# Mutational analysis of a minibinder against Culicoides sonorensis CSON003136

Target, the CSON003136 protein or a domain of it: MPLQITVILLFILKNFNVHCASKYFMAESPILCPNNNQMIAKVKNYSLHNENKAVIVQAIIEVNETLKGPIELTITLEKCNMEKTKCSNFPPFNYPDTCPILTTTFFGTKFFERIEPKLECPLKVGNYTFNKSEIDFTQLEKVPFDVGRYKVKWMFYQSKGLAKKRMVMCFGATAKIMMSSNRGRKN

Starting binder, 69 residues: MEVNLFDDPEAYEEFREKAEEMLGIEDEEEIDELVSAFNEYLNIYGVDLDIFPLDFLIHAFLEKYKENQ

A model of the two together, with the target as the first chain:
Amino acid sequence: MPLQITVILLFILKNFNVHCASKYFMAESPILCPNNNQMIAKVKNYSLHNENKAVIVQAIIEVNETLKGPIELTITLEKCNMEKTKCSNFPPFNYPDTCPILTTTFFGTKFFERIEPKLECPLKVGNYTFNKSEIDFTQLEKVPFDVGRYKVKWMFYQSKGLAKKRMVMCFGATAKIMMSSNRGRKN
Amino acid sequence: MEVNLFDDPEAYEEFREKAEEMLGIEDEEEIDELVSAFNEYLNIYGVDLDIFPLDFLIHAFLEKYKENQ
Repeated sequence: MPLQITVILLFILKNFNVHCASKYFMAESPILCPNNNQMIAKVKNYSLHNENKAVIVQAIIEVNETLKGPIELTITLEKCNMEKTKCSNFPPFNYPDTCPILTTTFFGTKFFERIEPKLECPLKVGNYTFNKSEIDFTQLEKVPFDVGRYKVKWMFYQSKGLAKKRMVMCFGATAKIMMSSNRGRKN
Repeated sequence: MEVNLFDDPEAYEEFREKAEEMLGIEDEEEIDELVSAFNEYLNIYGVDLDIFPLDFLIHAFLEKYKENQ
């Protein structure tokens, strides 16, 4: 038992050493959800580019109706090995209201500031342009993600009181996580 | 704020259930060792539980442990 505790702690310490070698994060493909063209907030011209240690997002979100009340966000994450032969799903993230997220620096300081017009609540009718918005991975490096291929999907719902909710926007992406001894390597 | 799943019975049980589901581990002493390692990891890295739900972090931790067996 003391030896097994030591082995587990050494496993954790070993992972700290691997973390010093940094994670390499590479976006692969944007994903549009099947019913995107029928949603209140339609995603258009969606593309992803890798630059340095960031993912550059370009998109237009066409909002056709003012979205009042809380907008709920559910994020799903599927992880596969590099060969895509073994896949598993993480528990979903559920946020009851996305509005506090609009002021977060979790994605870095250059994500929301490069969205024009500014995202605010309530979200008004209009076209919102993600003009080379940057996602930096500093906070994601804190999580023990393993090497693999990941598929993430963001699903936004408008609640109608207690009875039911409807999906108002949906998009996703695929990405790879790799370990590298050369920090800052570009794709 | 220091995280300690031994002081949170609901979180501890969630960890135990996931460890059994993902790794087949049922031995209480082995579970306690993993919980100790998980607590240490969260506190060293300062993981923000307002951003990352606990069940997500448990899954990520156990998946990485599984891959290193």

The site centred on a hydrophobic patch of target L77, F90, F93, V143, P144 and F145, bordered by the charged K79, K142 and D146. Binder helix 3 and the preceding loop covered this patch, while helix 2 lay along the target's N-terminal segment. All structures and outcomes here were computed rather than measured, and real binding may differ.

## 1. F56H

Binder F56, in helix 3, rested against target L77, F90, F93, V143 and F145. The F56H variant was predicted to engage the target less strongly than the running best, the starting design. It had no reliable pose, plausibly because a smaller, polar ring suited these hydrophobic surroundings poorly.

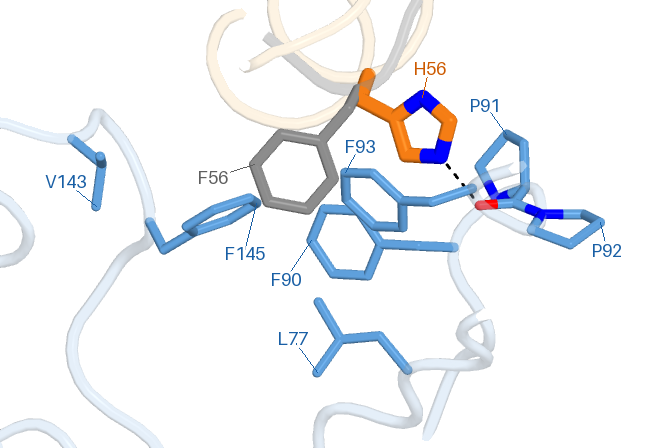
F56H among target L77, F90, F93 and F145, with the old side chain gray, the new one orange and target residues blue. Dashes in these pictures mark polar contacts in a single prediction; the text goes by what most predictions agree on, which may be fewer bonds.

## 2. E29Q/F56L/E63Q

Besides F56, this step replaced binder E29, which touched target M1, and E63, which formed a salt bridge with target K79. Predicted affinity worsened, and the binder could not be placed with confidence. Losing either the aromatic ring or the charge pair could have been responsible.

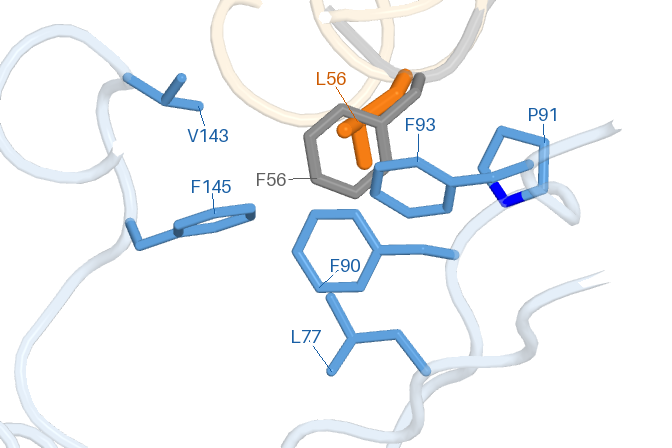
F56L beside target L77, F90, F93 and F145.

## 3. E29D/E30F/F56Y

Binder E29 and F56 changed alongside E30, a hydrogen-bond partner of target Q4. Relative to the running best, these mutations lowered computed affinity. No dependable pose emerged. Burying a tyrosine hydroxyl in the patch may have been costly, although F30 also lacked any side-chain group for bonding to target Q4.

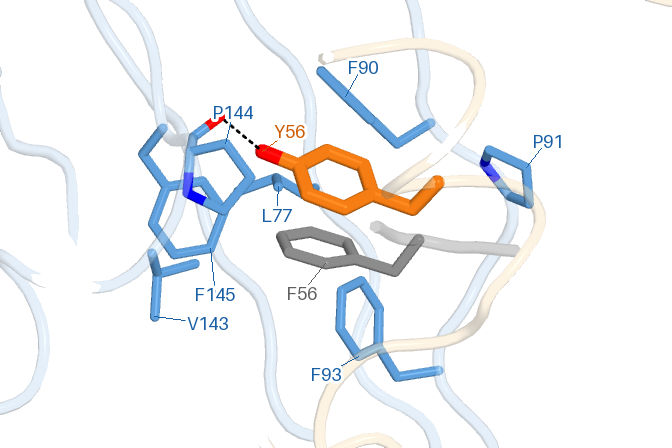
F56Y beside target L77, F90, F93 and P144.

## 4. D27A/E33D/F52Y/F56Y

Binder D27 grazed target M1, E33 touched target I8, and loop residue F52 joined F56 on the patch, meeting target F93, F106, L140 and V143. Changing all four impaired modelled binding and left the pose uncertain. Two added hydroxyls in a nonpolar region offered a possible explanation.

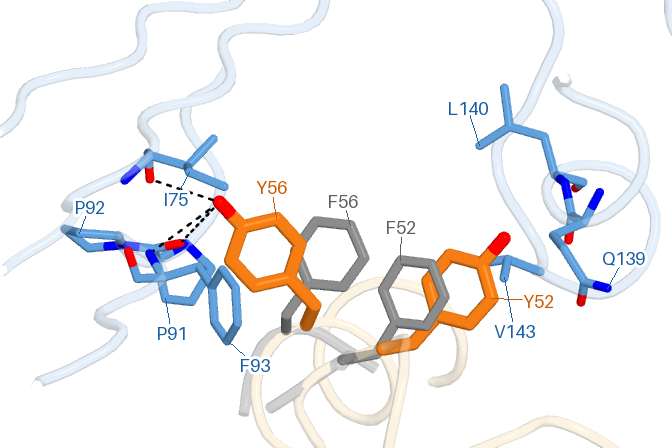
F52Y and F56Y near target F93, L140 and V143.

## 5. E33Y/A37L/F52M/F61Y

Binder E33 and A37 lay against target I8 and I12, F52 occupied the patch, and F61 brushed target P144. The variant was expected to bind less strongly than the running best. Its placement was unresolved, so crowding along helix 2 and loss of the F52 ring both remained conjectures.

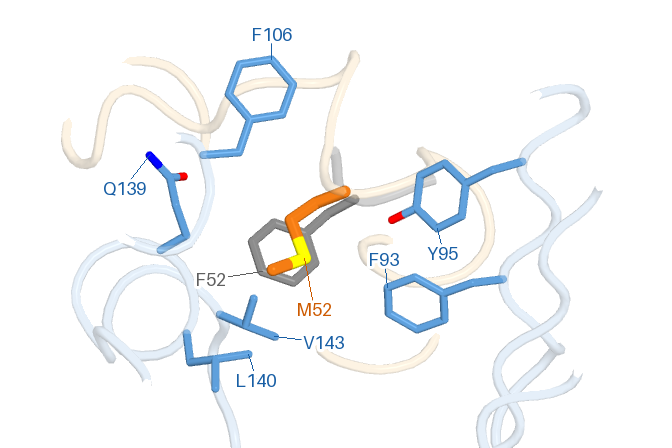
F52M among target F93, F106, L140 and V143.

## 6. V47Q/I51M/D55M/H59F

In the binder loop, V47 touched target K142, while I51 touched target F106 and bonded through its backbone to target Y95. Binder H59 met target F90 and P91, and D55 just reached the latter. Predicted affinity fell with these mutations, leaving the starting design as the running best. Without a trustworthy pose, the contacts could not explain why.

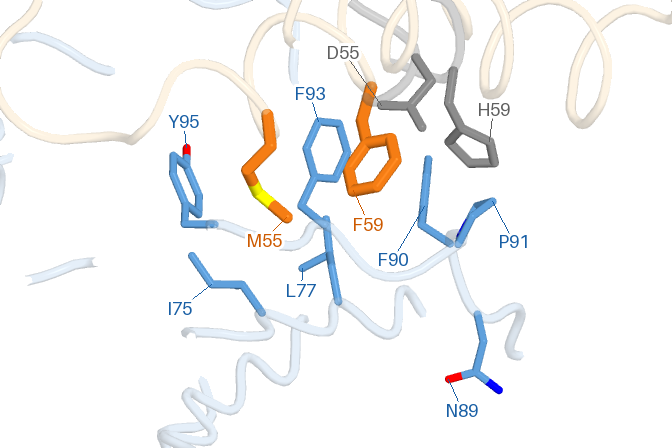
H59F and D55M near target F90, P91 and F93.

## 7. E33L/F61Y/K64R

Binder E33 touched target I8, F61 grazed target P144, and K64 contacted target P144 and hydrogen-bonded to target N15. Against the running best, the mutations greatly raised predicted affinity, and all three were carried forward.

Binder L33 now met target I8, L9 and I12, and Y61 rested on target F11 and P144. Binder R64 kept the N15 bond and lay against target P144 and D146. Target D146 also gained a hydrogen bond from binder N68 and lost its close approach to the like-charged binder E67. Better hydrophobic matching and a more favorable environment for D146 probably contributed, but no mutation could be credited individually.

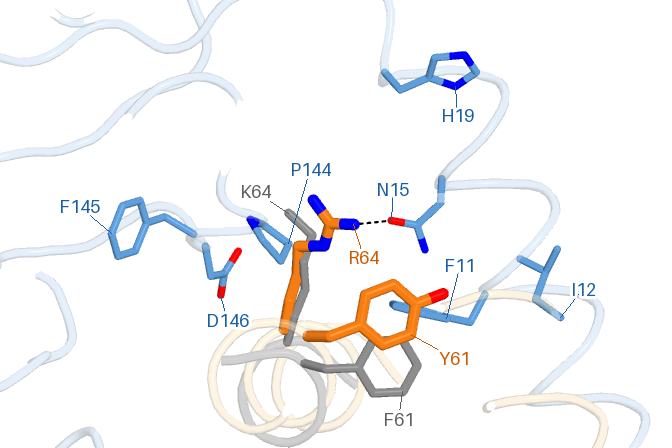
K64R and F61Y near target F11, N15, P144 and D146.

## 8. E29S/E40D/Y41F

In helix 2, binder E29 touched target I5 and E40 touched target F16, while Y41 met target P144 and hydrogen-bonded to the target K142 backbone. Their replacement severely impaired modelled binding, and no reliable pose remained. F41 lacked the bonding hydroxyl, but this combined change did not establish that the bond was needed.

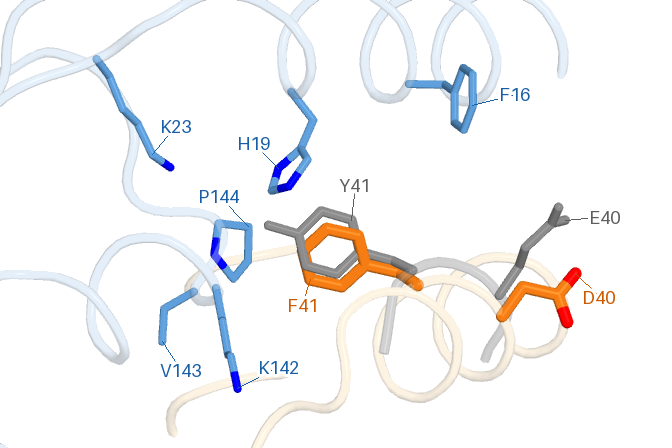
Y41F and E40D near target F16, K142 and P144.

## 9. E30M/Y41V/I51T/E63H

Binder Y41 changed along with E30, which lay on target Q4, I5 and I8, I51, which touched target F106 and Q139, and E63, the partner of target K79. The variant was predicted to engage far more weakly than the running best. Its pose was uncertain, with a more polar loop and a lost salt bridge among the possible causes.

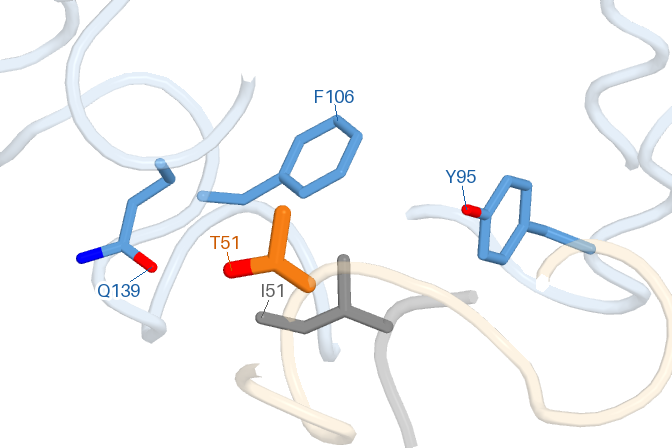
I51T beside target Y95, F106 and Q139.

## 10. L33Q/E40N/F52Y/F56V

Binder L33 touched target I8, L9 and I12, E40 touched target F16, and F52 and F56 covered the patch. Computed affinity worsened sharply. In a shifted pose, binder Q33 and N40 made no stable contacts, Y52 no longer reached target F93, Q139 or L140, and V56 missed target L77 and F90. Poorer hydrophobic coverage was the likely cause.

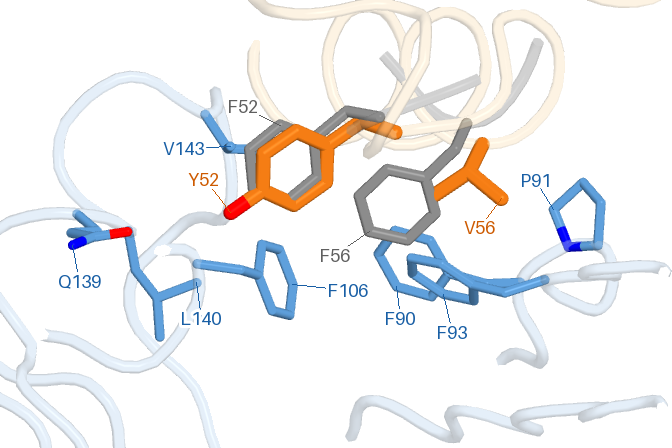
F52Y and F56V near target F90, F93, F106 and V143.

## 11. E63D

Binder E63 formed the salt bridge to target K79 at the rim of the patch. With the running best as the baseline, E63D raised predicted affinity and was retained.

Binder D63 preserved the bridge and also packed against K79, despite lying near the like-charged target D146. Elsewhere, binder Y41 gained contact with target V143, and D55 with target P91. The shorter acid may have let the helix settle more snugly.

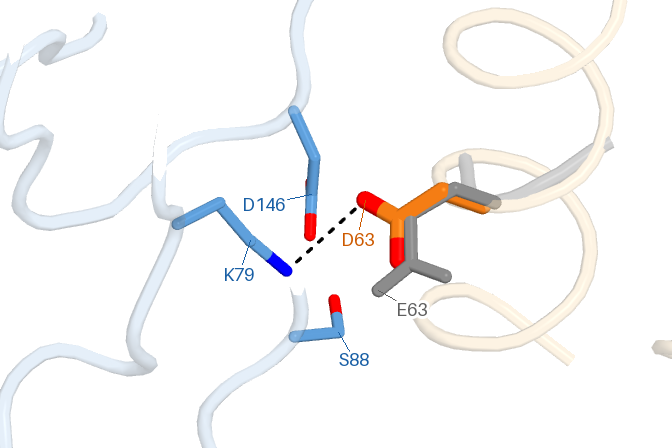
E63D beside target K79, S88 and D146.

## 12. V47A

Binder V47 rested on target K142. Trimming it to alanine greatly impaired expected binding. A47 made no persistent contact, and the backbone hydrogen bond from binder G46 to K142 disappeared. Valine probably supported the lysine's aliphatic stem and held the loop in position for that bond.

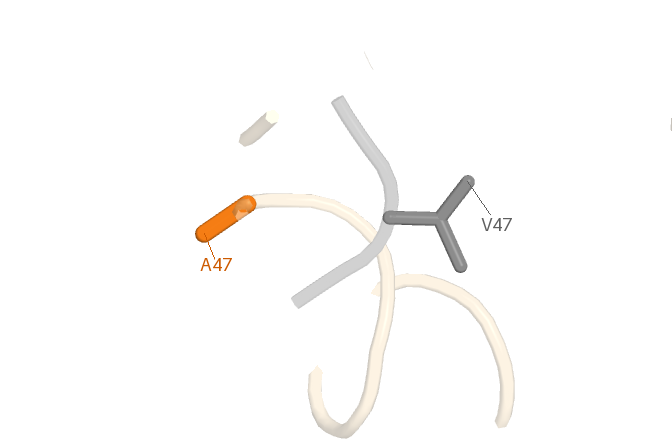
V47A, with the old binder laid onto the new pose and no target residue close enough to draw.

## 13. A60L/D63E/R64K

Binder A60 sat against target F90 and P144, D63 paired with target K79, and R64 contacted target N15, P144 and D146. The variant was predicted to bind far less strongly than the running best and could not be positioned reliably. Leucine may have overfilled the space at position 60, although D63E also undid an earlier gain and R64K removed the guanidinium group.

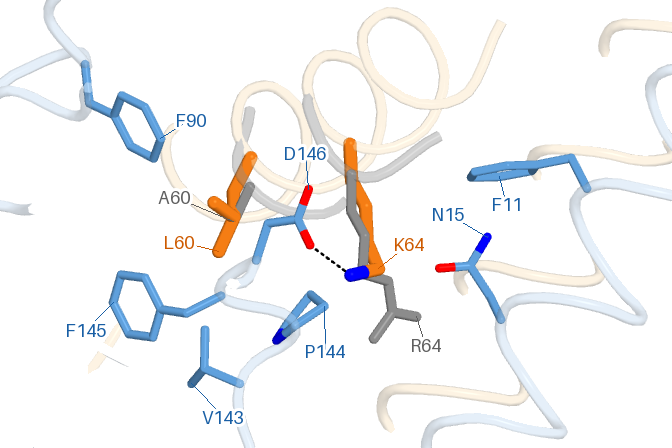
R64K and A60L near target N15, F90, P144 and D146.

## 14. M1S/E30K/Y41E/E67A

Binder M1 had no stable contact, and E30 lay on target Q4, I5 and I8. Binder Y41 bonded to the target K142 backbone and touched target V143 and P144, while E67 paired with target K86 and touched target D146. Predicted affinity improved, and this variant became the running best.

Binder S1 and K30 made no steady contacts, and E41 and A67 only grazed the target. Helix 2 lost contacts with target I5 and I8, whereas binder L42 gained target P144 and R64 gained target F145. The binder may have settled more closely on the patch, but the contacts did not identify the responsible mutation.

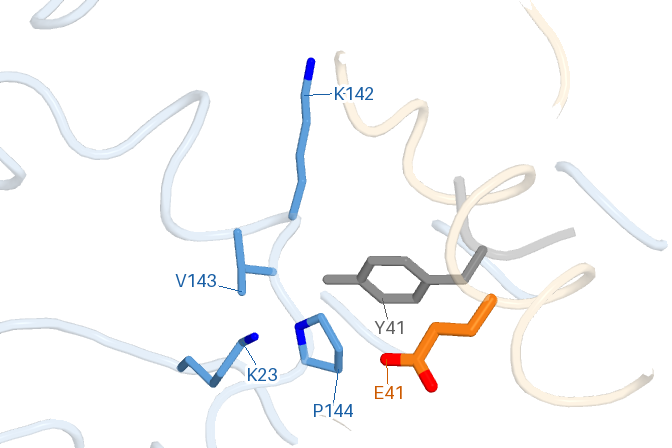
Y41E near target K23, K142, V143 and P144.

## 15. E41L

Binder E41 only brushed target P144. Relative to the running best, E41L greatly lowered computed affinity. Binder L41 met target H19 and P144, and helix 2 gained contacts with target F11, F16 and C20, but binder L42 and Y61 both lost P144. Leucine may have drawn the helix toward the target's N-terminal segment at the expense of the patch.

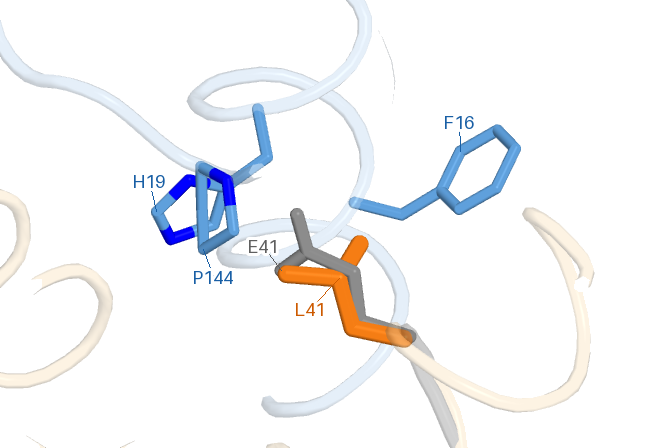
E41L near target F16, H19 and P144, with the old binder laid onto the new pose.

## The final design and what the predictions favored

The best design came from step 14 and carried M1S/E30K/E33L/Y41E/F61Y/E63D/R64 in place of K64/E67A. Its interface was modelled with confidence, and its predicted binding far exceeded that of the starting design.

Final binder: SEVNLFDDPEAYEEFREKAEEMLGIEDEEKIDLLVSAFNEELNIYGVDLDIFPLDFLIHAYLDRYKANQ

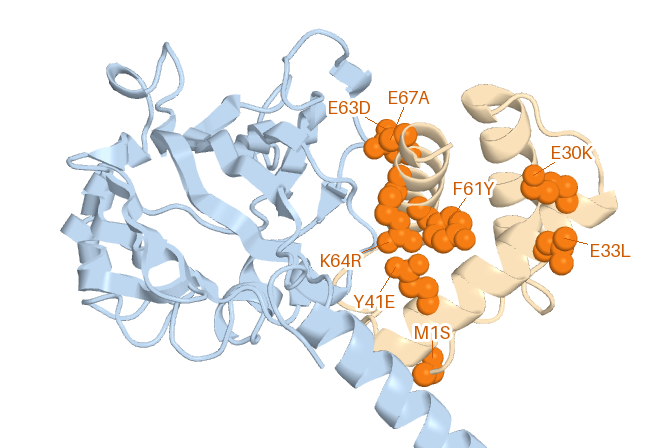
The final complex, with the target pale blue, the binder pale orange and side chains that differ from the start as orange spheres.

The predictions favored phenylalanines at binder positions 52 and 56 over the hydrophobic patch, supported by I51, P53, L57, H59 and a small A60. Every variant with a smaller or more polar residue at 52 or 56 fared worse, although only F56H was tested alone. Around the patch, they favored binder V47 against target K142, aspartate at 63 against target K79, and L42, Y61 and R64 around target P144.

The clearest changes to avoid were histidine at binder position 56, alanine at 47 and leucine in place of glutamate at 41. Extra contact with the target's N-terminal segment did not reliably raise predicted affinity, and preserving the packing around target P144 appeared to matter more.